The surface covered by the binder combined an aromatic, largely nonpolar patch with adjoining loops and a charged rim. It belonged to a cyclophilin TM1367-like domain-containing protein from an unclassified Desulfotomaculum, and the sequence used may represent a single domain. The binder was an antibody Fv, numbered sequentially along each chain. All structures and binding outcomes described here were computed, not measured.

Target sequence: MKIIIESGASSWQATINQTPTGQLIFEALPFKCTANRWGKEIYFIIPVAADLEPGSTNVVSKGDLGYWPTGNAFCIFFGATPISEGNKIVAASAVNIFGSIAGDLESLDQVADGDEIYVKKA

Starting Fv: VH: QVQLVESGGGVVQPGRSLRLSCAASGFTFSKYSMHWVRQTPDRGLEWVAIILFDGGVQFYADSVKGRFTISRDNYKNTLYLQMNSLRAEDTAVYFCARDQGPIFPSGYLDYWGQGTLVTVSS VL: DIQMTQSPSTLSASVGDRVTITCRASQSINNQLAWYQQKPGKAPKLLIYKASKLETGVPSRFSGSGSGTEFTLTISGLQPDDFVTYYCLQSGDRPTFGQGTKVEIK

Computed backbone of the complex, before any changes:
């Protein structure tokens, strides 16, 4: 399932996987939210409730899309968070990995803390 | 009103231990990540450790890793710093500070306690 | 770790002056920067977060600007209570502070 993430003049394509969380998020699109930054992570609150899934993890990969049940947050991981160590990317808590973002991950660094972010079906 | 009150500072010999406490009031303590920060006149402010709102993750500055343990009791609204194997360079005023929240760590420290002095003298 | 270089270390000014304090990050942190004020014997107080956003209750004479690696705190029309020390803090990675700027009365 393909989606588009937009902020300002920039956009990124991403793919949502077939997990229960992925299906719920895709069905709830579009979102218009305020982005938050935590190191090389962008996150924002979405109107989706889902429980942790058996494949959940707090160590993630560049380009992962994660859902954090406690904060109802859509998370975009594109580098180290403030609690990451070595080559690992460490989330604040376990997340459901529900997709991946494609293309130029470094350009995600343009999204400032407080910027508007829009997510829609492709 | 948000209040943070540190206690447990004092004078100790090198190699000994101290436990600092930070009593929190005026906010829902269990929804906020908490930090310890220390200050000396010649080295300025130095971040020491973070513990997430639910106590699930702790992360430390390299200078204290393996010697200090941050913890919290969300029923008593209290943050702790256990300081073992103390060294002369650990002499500082220790502040507890609240991460701007709720839930999501941001790294902006919006409320601070008054500080407690730890002196490690040989 | 991201190093923060704050300048100047000391600044002499008069009441009513406009002053600027600069922090430079060793790596890009986008807007993940805060400014703190610290009075003698007191804890730091948050003035500005997200590089430019005024914390609630902070006077509008304080303003912040910058993104990436270079950041500025501006105080327009210094008041007697502003002759204290200021620090930047980056939160783009493991938190690190600038060395501080003491603003002194001329």
């Amino acid at each position: 399932m393909k989606i588009i993430i937009e902020s300002g003049a920039s956009s990124w394509q991403a793919t949502i996987n077939q997990t229960p969380t992925g299906q719920l998020i895709f069905e709830a699109l579009p979102f218009k939210c305020t982005a938050n930054r935590w190191g090389k992570e962008i996150y924002f609150i979405i109107p989706v409730a889902a429980d942790l899934e058996p494949g959940s993890t707090n160590v993630v990969s560049k380009g992962d899309l994660g859902y954090w049940p406690t904060g109802n947050a859509f998370c975009i991981f594109f580098g180290a968070t403030p609690i990451s160590e070595g080559n690992k990317i460490v989330a604040a808590s376990a997340v459901n990995i529900f997709g991946s973002i494609a293309g130029d991950l470094e350009s995600l660094d343009q999204v400032a803390d407080g910027d508007e972010i829009y997510v829609k079906k492709a | 009103q948000v209040q943070l009150v540190e206690s447990g500072g004092g004078v100790v010999q090198p190699g000994r231990s101290l436990r600092l406490s930070c009593a929190a009031s005026g906010f829902t303590f269990s929804k906020y990540s908490m930090h310890w920060v220390r200050q000396t006149p010649d080295r300025g402010l130095e971040w020491v450790a973070i513990i997430l709102f639910d106590g699930g993750v702790q992360f430390y500055a390299d200078s204290v890793k393996g010697r200090f343990t941050i913890s919290r009791d969300n029923y008593k609204n209290t943050l702790y710093l256990q300081m073992n194997s103390l060294r002369a360079e650990d002499t500082a005023v220790y502040f507890c500070a609240r991460d701007q929240g709720p839930i999501f760590p941001s790294g902006y420290l919006d409320y601070w306690g008054q500080g407690t002095l730890v002196t490690v003298s040989s | 770790d991201i190093q923060m270089t704050q300048s100047p270390s000391t600044l002499s000014a008069s009441v009513g002056d406009r002053v600027t304090i600069t922090c430079r990050a060793s790596q890009s942190i986008n807007n993940q920067l805060a400014w703190y004020q610290q009075k003698p014997g007191k804890a730091p107080k948050l003035l500005i977060y997200k590089a430019s956003k005024l914390e609630t209750g902070v006077p509008s004479r304080f303003s912040g600007s910058g993104s990436g690696t270079e950041f500025t705190l501006t105080i327009s029309g210094l008041q007697p209570d502003d002759f204290v020390t200021y620090y930047c803090l980056q939160s783009g990675d493991r938190p690190t502070f600038g060395q501080g700027t003491k603003v002194e009365i001329k």

Binder residues are labelled heavy or light; all others belong to the target. In the starting model, heavy Phe104 lay against Tyr43, Ile45, Trp68, Gly71 and Ala73, with heavy Phe53 and heavy Ile103 also meeting Trp68. At the rim, heavy Lys65 formed a salt bridge with Glu85, and light Lys50 with Asp113. Each mutant was built from and compared with the baseline, the highest-scoring design at that point.

## Mutant 1: CDR-L3

Light p.Gly92Tyr replaced a glycine that only grazed Gly39. The mutant scored below the baseline. The tyrosine formed a backbone-to-backbone hydrogen bond with Gly39 and another bond to Asp109, but light Gln32 lost its bond to Gly39, and heavy Tyr108 and light Asn31 lost contacts with Asp113. Accommodating the ring in this loop may have cost more than it returned.

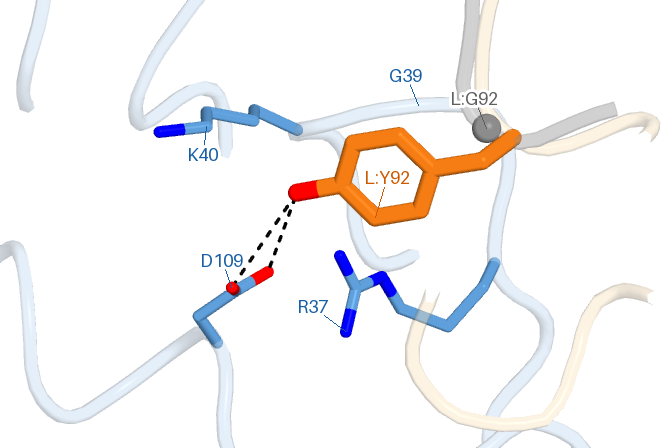
Light p.Gly92Tyr near Gly39 and Asp109, with the old side chain in gray, the new one in orange and target residues in blue. Dashes in these pictures mark polar contacts in a single prediction; the text counts only contacts that most of the models share.

## Mutant 2: CDR-H3, CDR-L1 and CDR-L3

Heavy p.Tyr108Ser, light p.Asn30Asp and light p.Arg94Glu were introduced together. Heavy Tyr108 had hydrogen-bonded to Asp113, light Asn30 had touched Ala112 and bonded to the Asp109 backbone, and light Arg94 had brushed Pro82. This combination scored far below the baseline, and no reliable complex was predicted. Added negative charge near an acidic rim was a plausible cause, although no mutation was isolated.

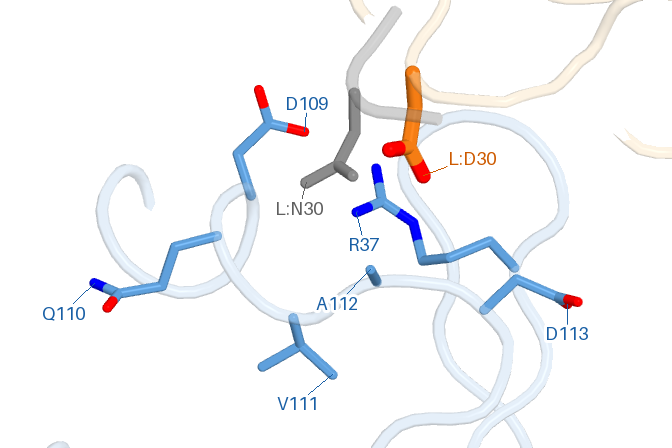
Light p.Asn30Asp beside Arg37 and the stretch from Asp109 to Asp113.

## Mutant 3: CDR-L3

Light p.Pro95Phe altered a position with no consistent target contact. Its score fell below that of the baseline. The phenylalanine reached Trp38 and Pro82, so the contacts alone did not explain the decline.

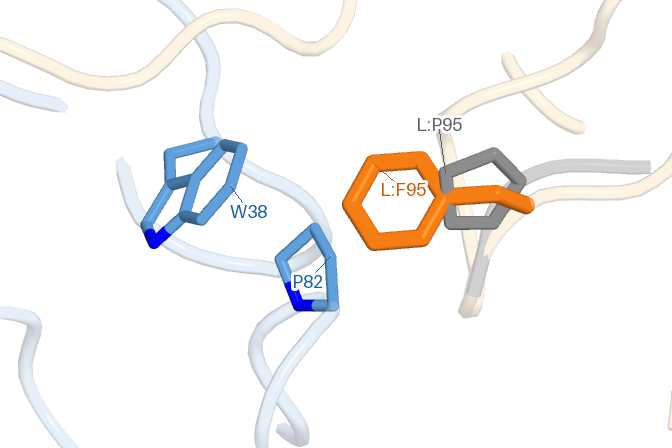
Light p.Pro95Phe with Trp38 and Pro82.

## Mutant 4: CDR-H3

Heavy p.Pro105Tyr removed a proline that rested on Trp38 and hydrogen-bonded to it through the backbone. The result scored below the baseline. Tyrosine kept the packing but not the bond. Heavy Val57 displaced heavy Leu52 as the partner of Ala92, heavy Phe59 left Glu85, and light Gln32 switched its bond from Gly39 to Arg37. These shifts suggested that the compact, rigid proline helped seat the loop.

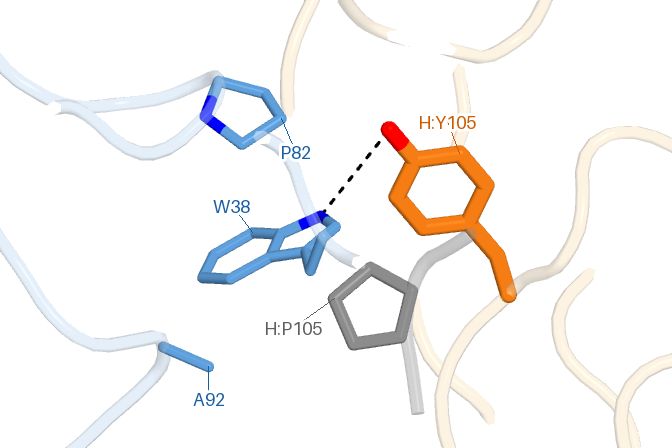
Heavy p.Pro105Tyr with Trp38, Pro82 and Ala92.

## Mutant 5: CDR-L1 and CDR-L3

This mutant combined light p.Ser28Val, p.Asn30Ser and p.Ser91Pro. Light Ser28 had skimmed Lys40 and Asp109, light Ser91 had skimmed Gly39 and Pro82, and light Asn30 had engaged Asp109 and Ala112. Together they scored below the baseline. The valine backbone bonded to Lys40 and heavy Phe59 gained Ser84, but the new serine and proline made only glancing contacts, and heavy Tyr108 lost its bond to Asp113. A looser rim, with nothing comparable gained, may have been responsible.

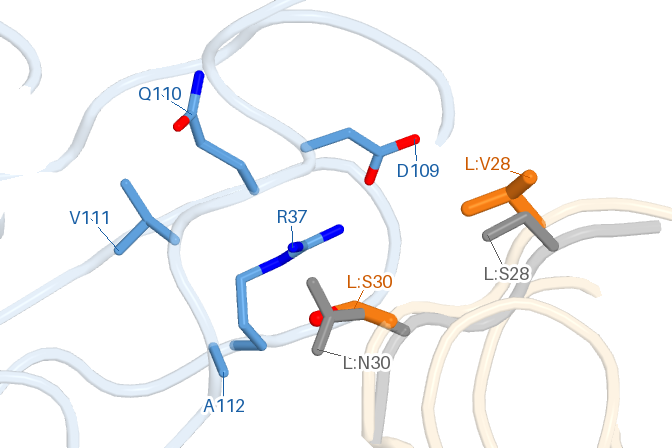
Light p.Asn30Ser and p.Ser28Val near Arg37, Asp109 and Ala112.

## Mutant 6: CDR-L2

Light p.Lys50Arg exchanged the lysine that lay against Asp113 and formed a salt bridge with it. The mutant scored about level with the baseline and was not retained. Arginine preserved both interactions and added a hydrogen bond to Asn36, while heavy Val57 gained Ile83. Either positive side chain appeared adequate here.

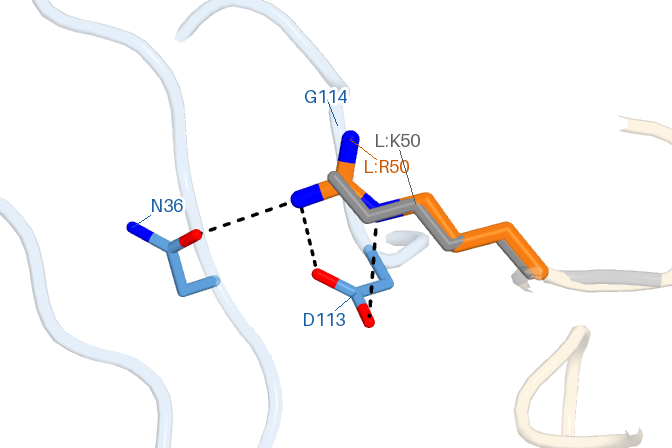
Light p.Lys50Arg with Asn36, Asp113 and Gly114.

## Mutant 7: CDR-H2

Heavy p.Leu52Met changed a leucine in contact with Ala92. It scored above the starting design and became the baseline. Methionine kept Ala92 and also reached Trp38 and Ile83. Its longer, unbranched side chain probably fitted this nonpolar space more fully.

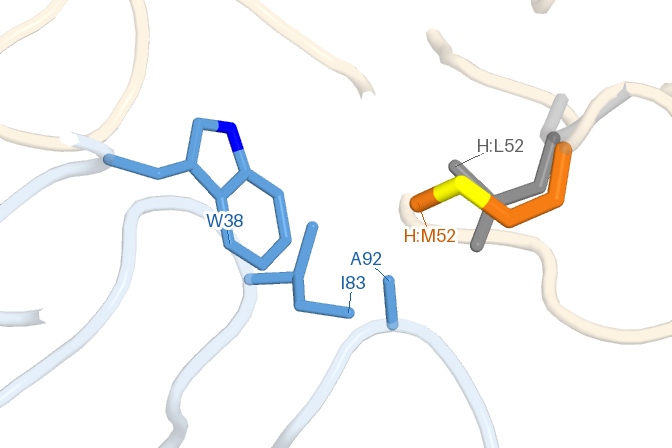
Heavy p.Leu52Met among Trp38, Ile83 and Ala92.

## Mutant 8: CDR-L3

Light p.Gly92Tyr was next made alongside heavy Met52, where the glycine lightly touched Gly39 and Lys40. The score came in below the baseline. Tyrosine lay against both residues and bonded to Gly39 and Asp109, while light Gln32 traded its Gly39 bond for one to Arg37. As in mutant 1, the new bonds seemed to come at a neighbour's expense.

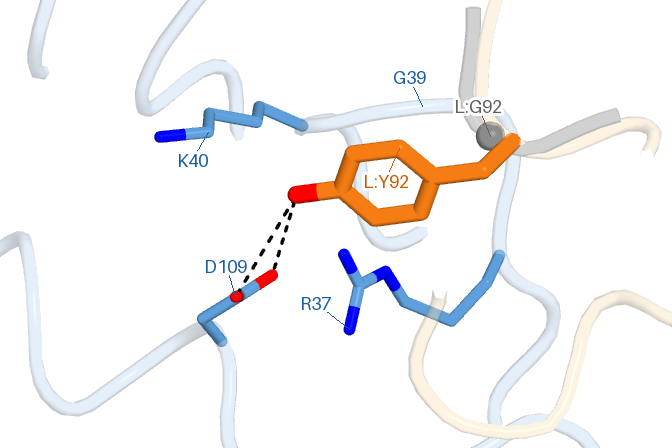
Light p.Gly92Tyr with Arg37, Gly39, Lys40 and Asp109.

## Mutant 9: CDR-H2, CDR-H3 and CDR-L3

Heavy p.Val57Phe, heavy p.Pro105Asp and light p.Gly92Asn were combined. Heavy Val57 had been marginally in contact with Ile83 and Ala92, heavy Pro105 had sat against Trp38 and Ala92, and light Gly92 had grazed Gly39 and Lys40. The mutant scored far below the baseline, and its placement on the target was uncertain. A charge in the proline's nonpolar site, or crowding by the phenylalanine, could have contributed.

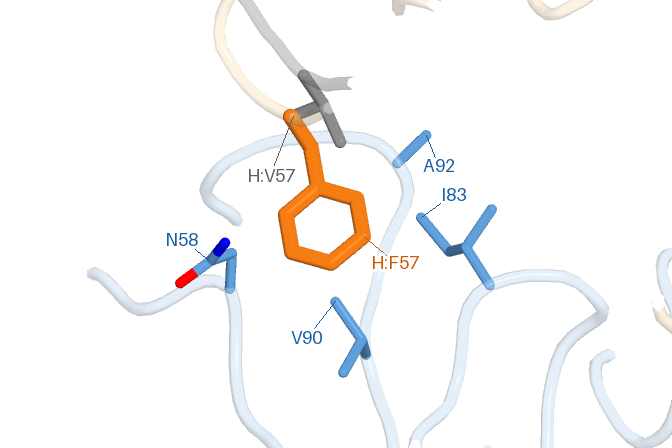
Heavy p.Val57Phe near Asn58, Ile83, Val90 and Ala92.

## Mutant 10: CDR-L3

Light p.Pro95Phe was made on the heavy Met52 baseline, in which the proline still lacked a steady partner. This mutant scored above the baseline and replaced it. The ring now lay on Pro82 and Ile83, rather than Trp38 and Pro82 as in mutant 3. Heavy Val57 gained Ala92 and heavy Pro105 bonded to Trp38 again.

The gain came despite heavy Asp62 approaching the like-charged Glu85, and despite heavy Tyr108 and light Asn30 losing their rim contacts. Only heavy Met52 distinguished this design from mutant 3, suggesting that methionine and phenylalanine cooperated around Ile83.

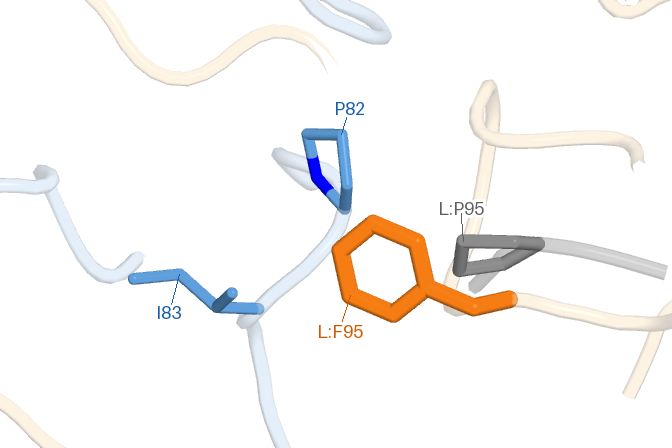
Light p.Pro95Phe with Pro82 and Ile83.

## Mutant 11: CDR-H2 and CDR-H3

Heavy p.Met52Tyr, p.Val57Leu and p.Ile103Met were made together. Heavy Met52 had contacted Ile83 and Ala92, heavy Val57 had met Ala92, and heavy Ile103 had lain against Trp68 and Thr70. The score dropped far below the baseline, with no dependable binding arrangement. Enlarging both residues beside Ala92 may have overfilled that space, though the individual effects were not separated.

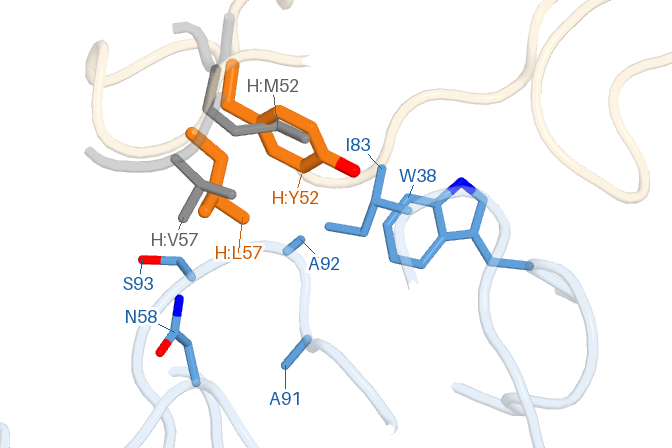
Heavy p.Val57Leu and p.Met52Tyr near Trp38, Ile83 and Ala92.

## Mutant 12: CDR-H3

Heavy p.Ile103Leu substituted an isomer for the residue contacting Trp68 and Thr70. Its score was comparable to that of the baseline, which was kept. Leucine made the same contacts, implying that the position of the branch mattered little.

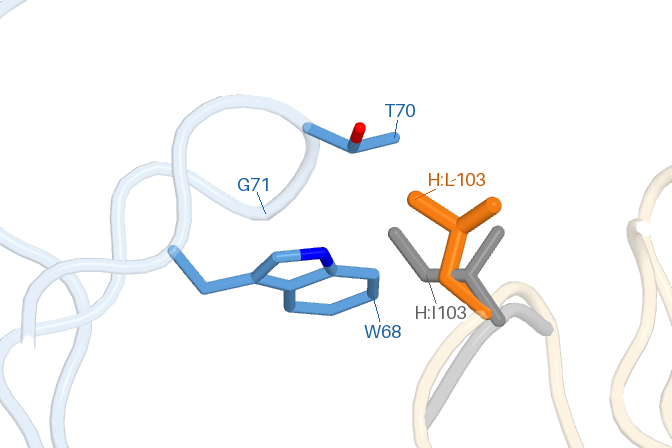
Heavy p.Ile103Leu with Trp68, Thr70 and Gly71.

## Mutant 13: CDR-L3

Light p.Phe95Trp enlarged the ring resting on Pro82 and Ile83. The mutant scored far below the baseline. Tryptophan kept both partners and light Asn30 recovered its rim contacts, but heavy Val57 left Ala92, light Gln32 left Trp38, and light Asn31 lost a bond to Asp113. The larger ring may have shifted the whole Fv.

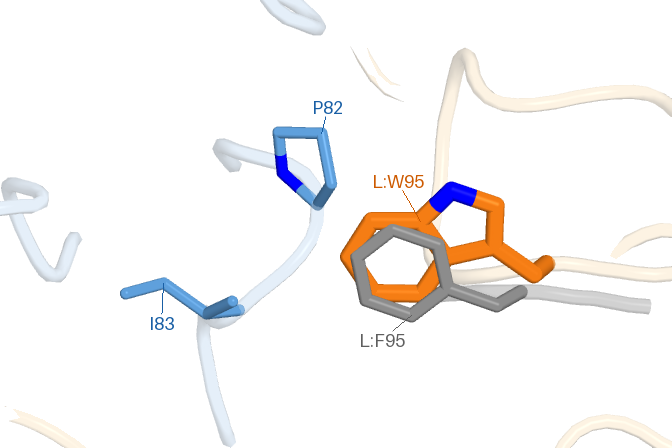
Light p.Phe95Trp with Pro82 and Ile83.

## Mutant 14: CDR-L3

Light p.Gly92Tyr, p.Asp93Tyr and p.Arg94His changed consecutive residues. The glycine had brushed Gly39 and Pro82, the aspartate had brushed Thr81 and Pro82, and the arginine had shared a backbone hydrogen bond with Pro82. The set scored above the baseline and was carried forward.

Light Tyr92 lay against Gly39, and light Tyr93 against Ala80 and Ser84. Light His94 kept the Pro82 bond and added one to the Ser84 backbone, while light Asn31 lost its contacts with Asp113. Broader coverage of the Ala80–Ser84 loop probably helped. No single mutation could be credited, and light Tyr92 alone had lowered the score on earlier baselines.

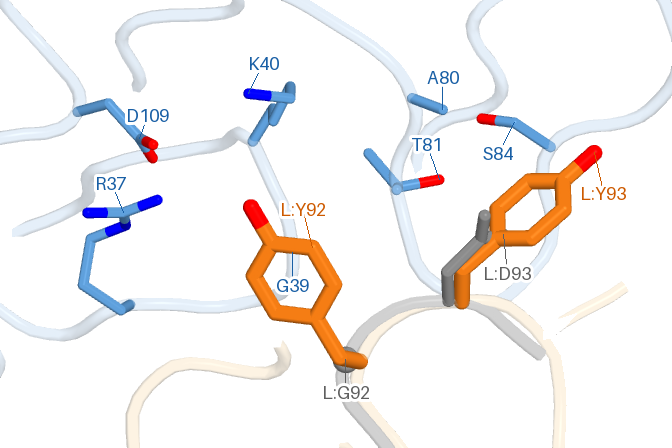
Light p.Gly92Tyr and p.Asp93Tyr near Gly39, Ala80 and Ser84.

## Mutant 15: CDR-L3

Light p.Tyr92Phe removed the hydroxyl from the ring lying against Gly39. The score was essentially unchanged, and tyrosine was retained. Phenylalanine contacted Gly39 and Lys40, suggesting that the hydroxyl contributed little in this setting.

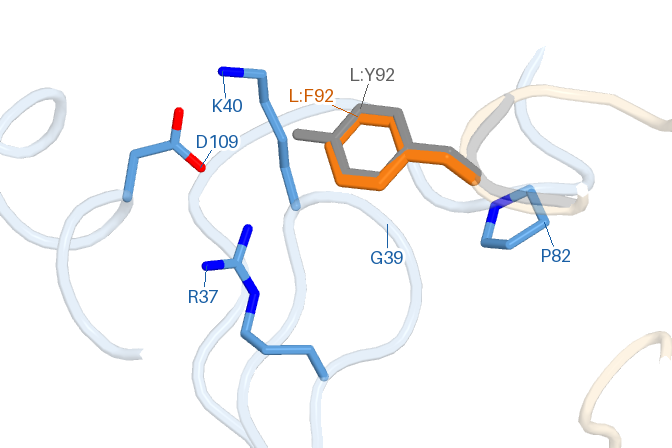
Light p.Tyr92Phe with Gly39, Lys40 and nearby target residues.

## Final design and target preferences

Mutant 14 was the best design overall and scored far above the starting Fv, with a confidently predicted interface. It carried heavy p.Leu52Met and light p.Gly92Tyr, p.Asp93Tyr, p.Arg94His and p.Pro95Phe.

Final Fv: VH: QVQLVESGGGVVQPGRSLRLSCAASGFTFSKYSMHWVRQTPDRGLEWVAIIMFDGGVQFYADSVKGRFTISRDNYKNTLYLQMNSLRAEDTAVYFCARDQGPIFPSGYLDYWGQGTLVTVSS VL: DIQMTQSPSTLSASVGDRVTITCRASQSINNQLAWYQQKPGKAPKLLIYKASKLETGVPSRFSGSGSGTEFTLTISGLQPDDFVTYYCLQSYYHFTFGQGTKVEIK

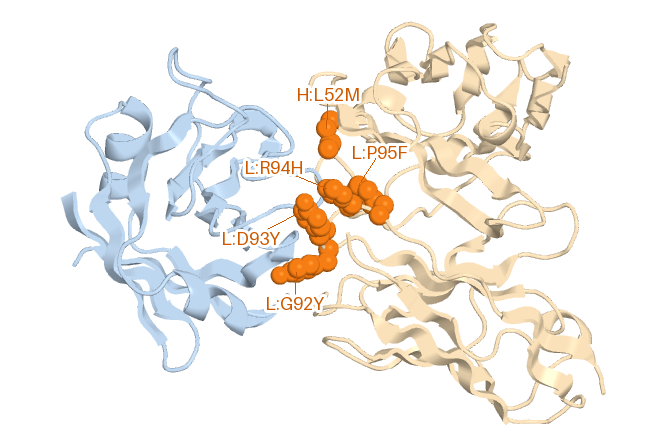
The final complex, with the target in pale blue, the binder in pale orange and side chains differing from the start as orange spheres.

The predictions favored nonpolar coverage of the Trp68 patch and the region around Ile83. Heavy Phe53, Phe59 and Phe104 supplied aromatic contacts there, though none was varied. Heavy position 103 accepted isoleucine or leucine, and proline was preferred at heavy 105, against Trp38. Around Ile83, the models favored flexible methionine at heavy 52 and, with it present, phenylalanine at light 95. Light Tyr92, Tyr93 and His94 were favored as a set, with phenylalanine equally acceptable at 92.

At the rim, either lysine or arginine at light 50 paired with Asp113, and the untested heavy Lys65 kept its salt bridge to Glu85. Several other rim hydrogen bonds were lost as scores rose. The predictions disfavored tryptophan at light 95, tyrosine at heavy 105 and, on the early baselines, tyrosine alone at light 92. More tentatively, since these changes came only in combinations, they argued against extra bulk beside Ala92 and new acidic residues near Trp38 or the acidic rim.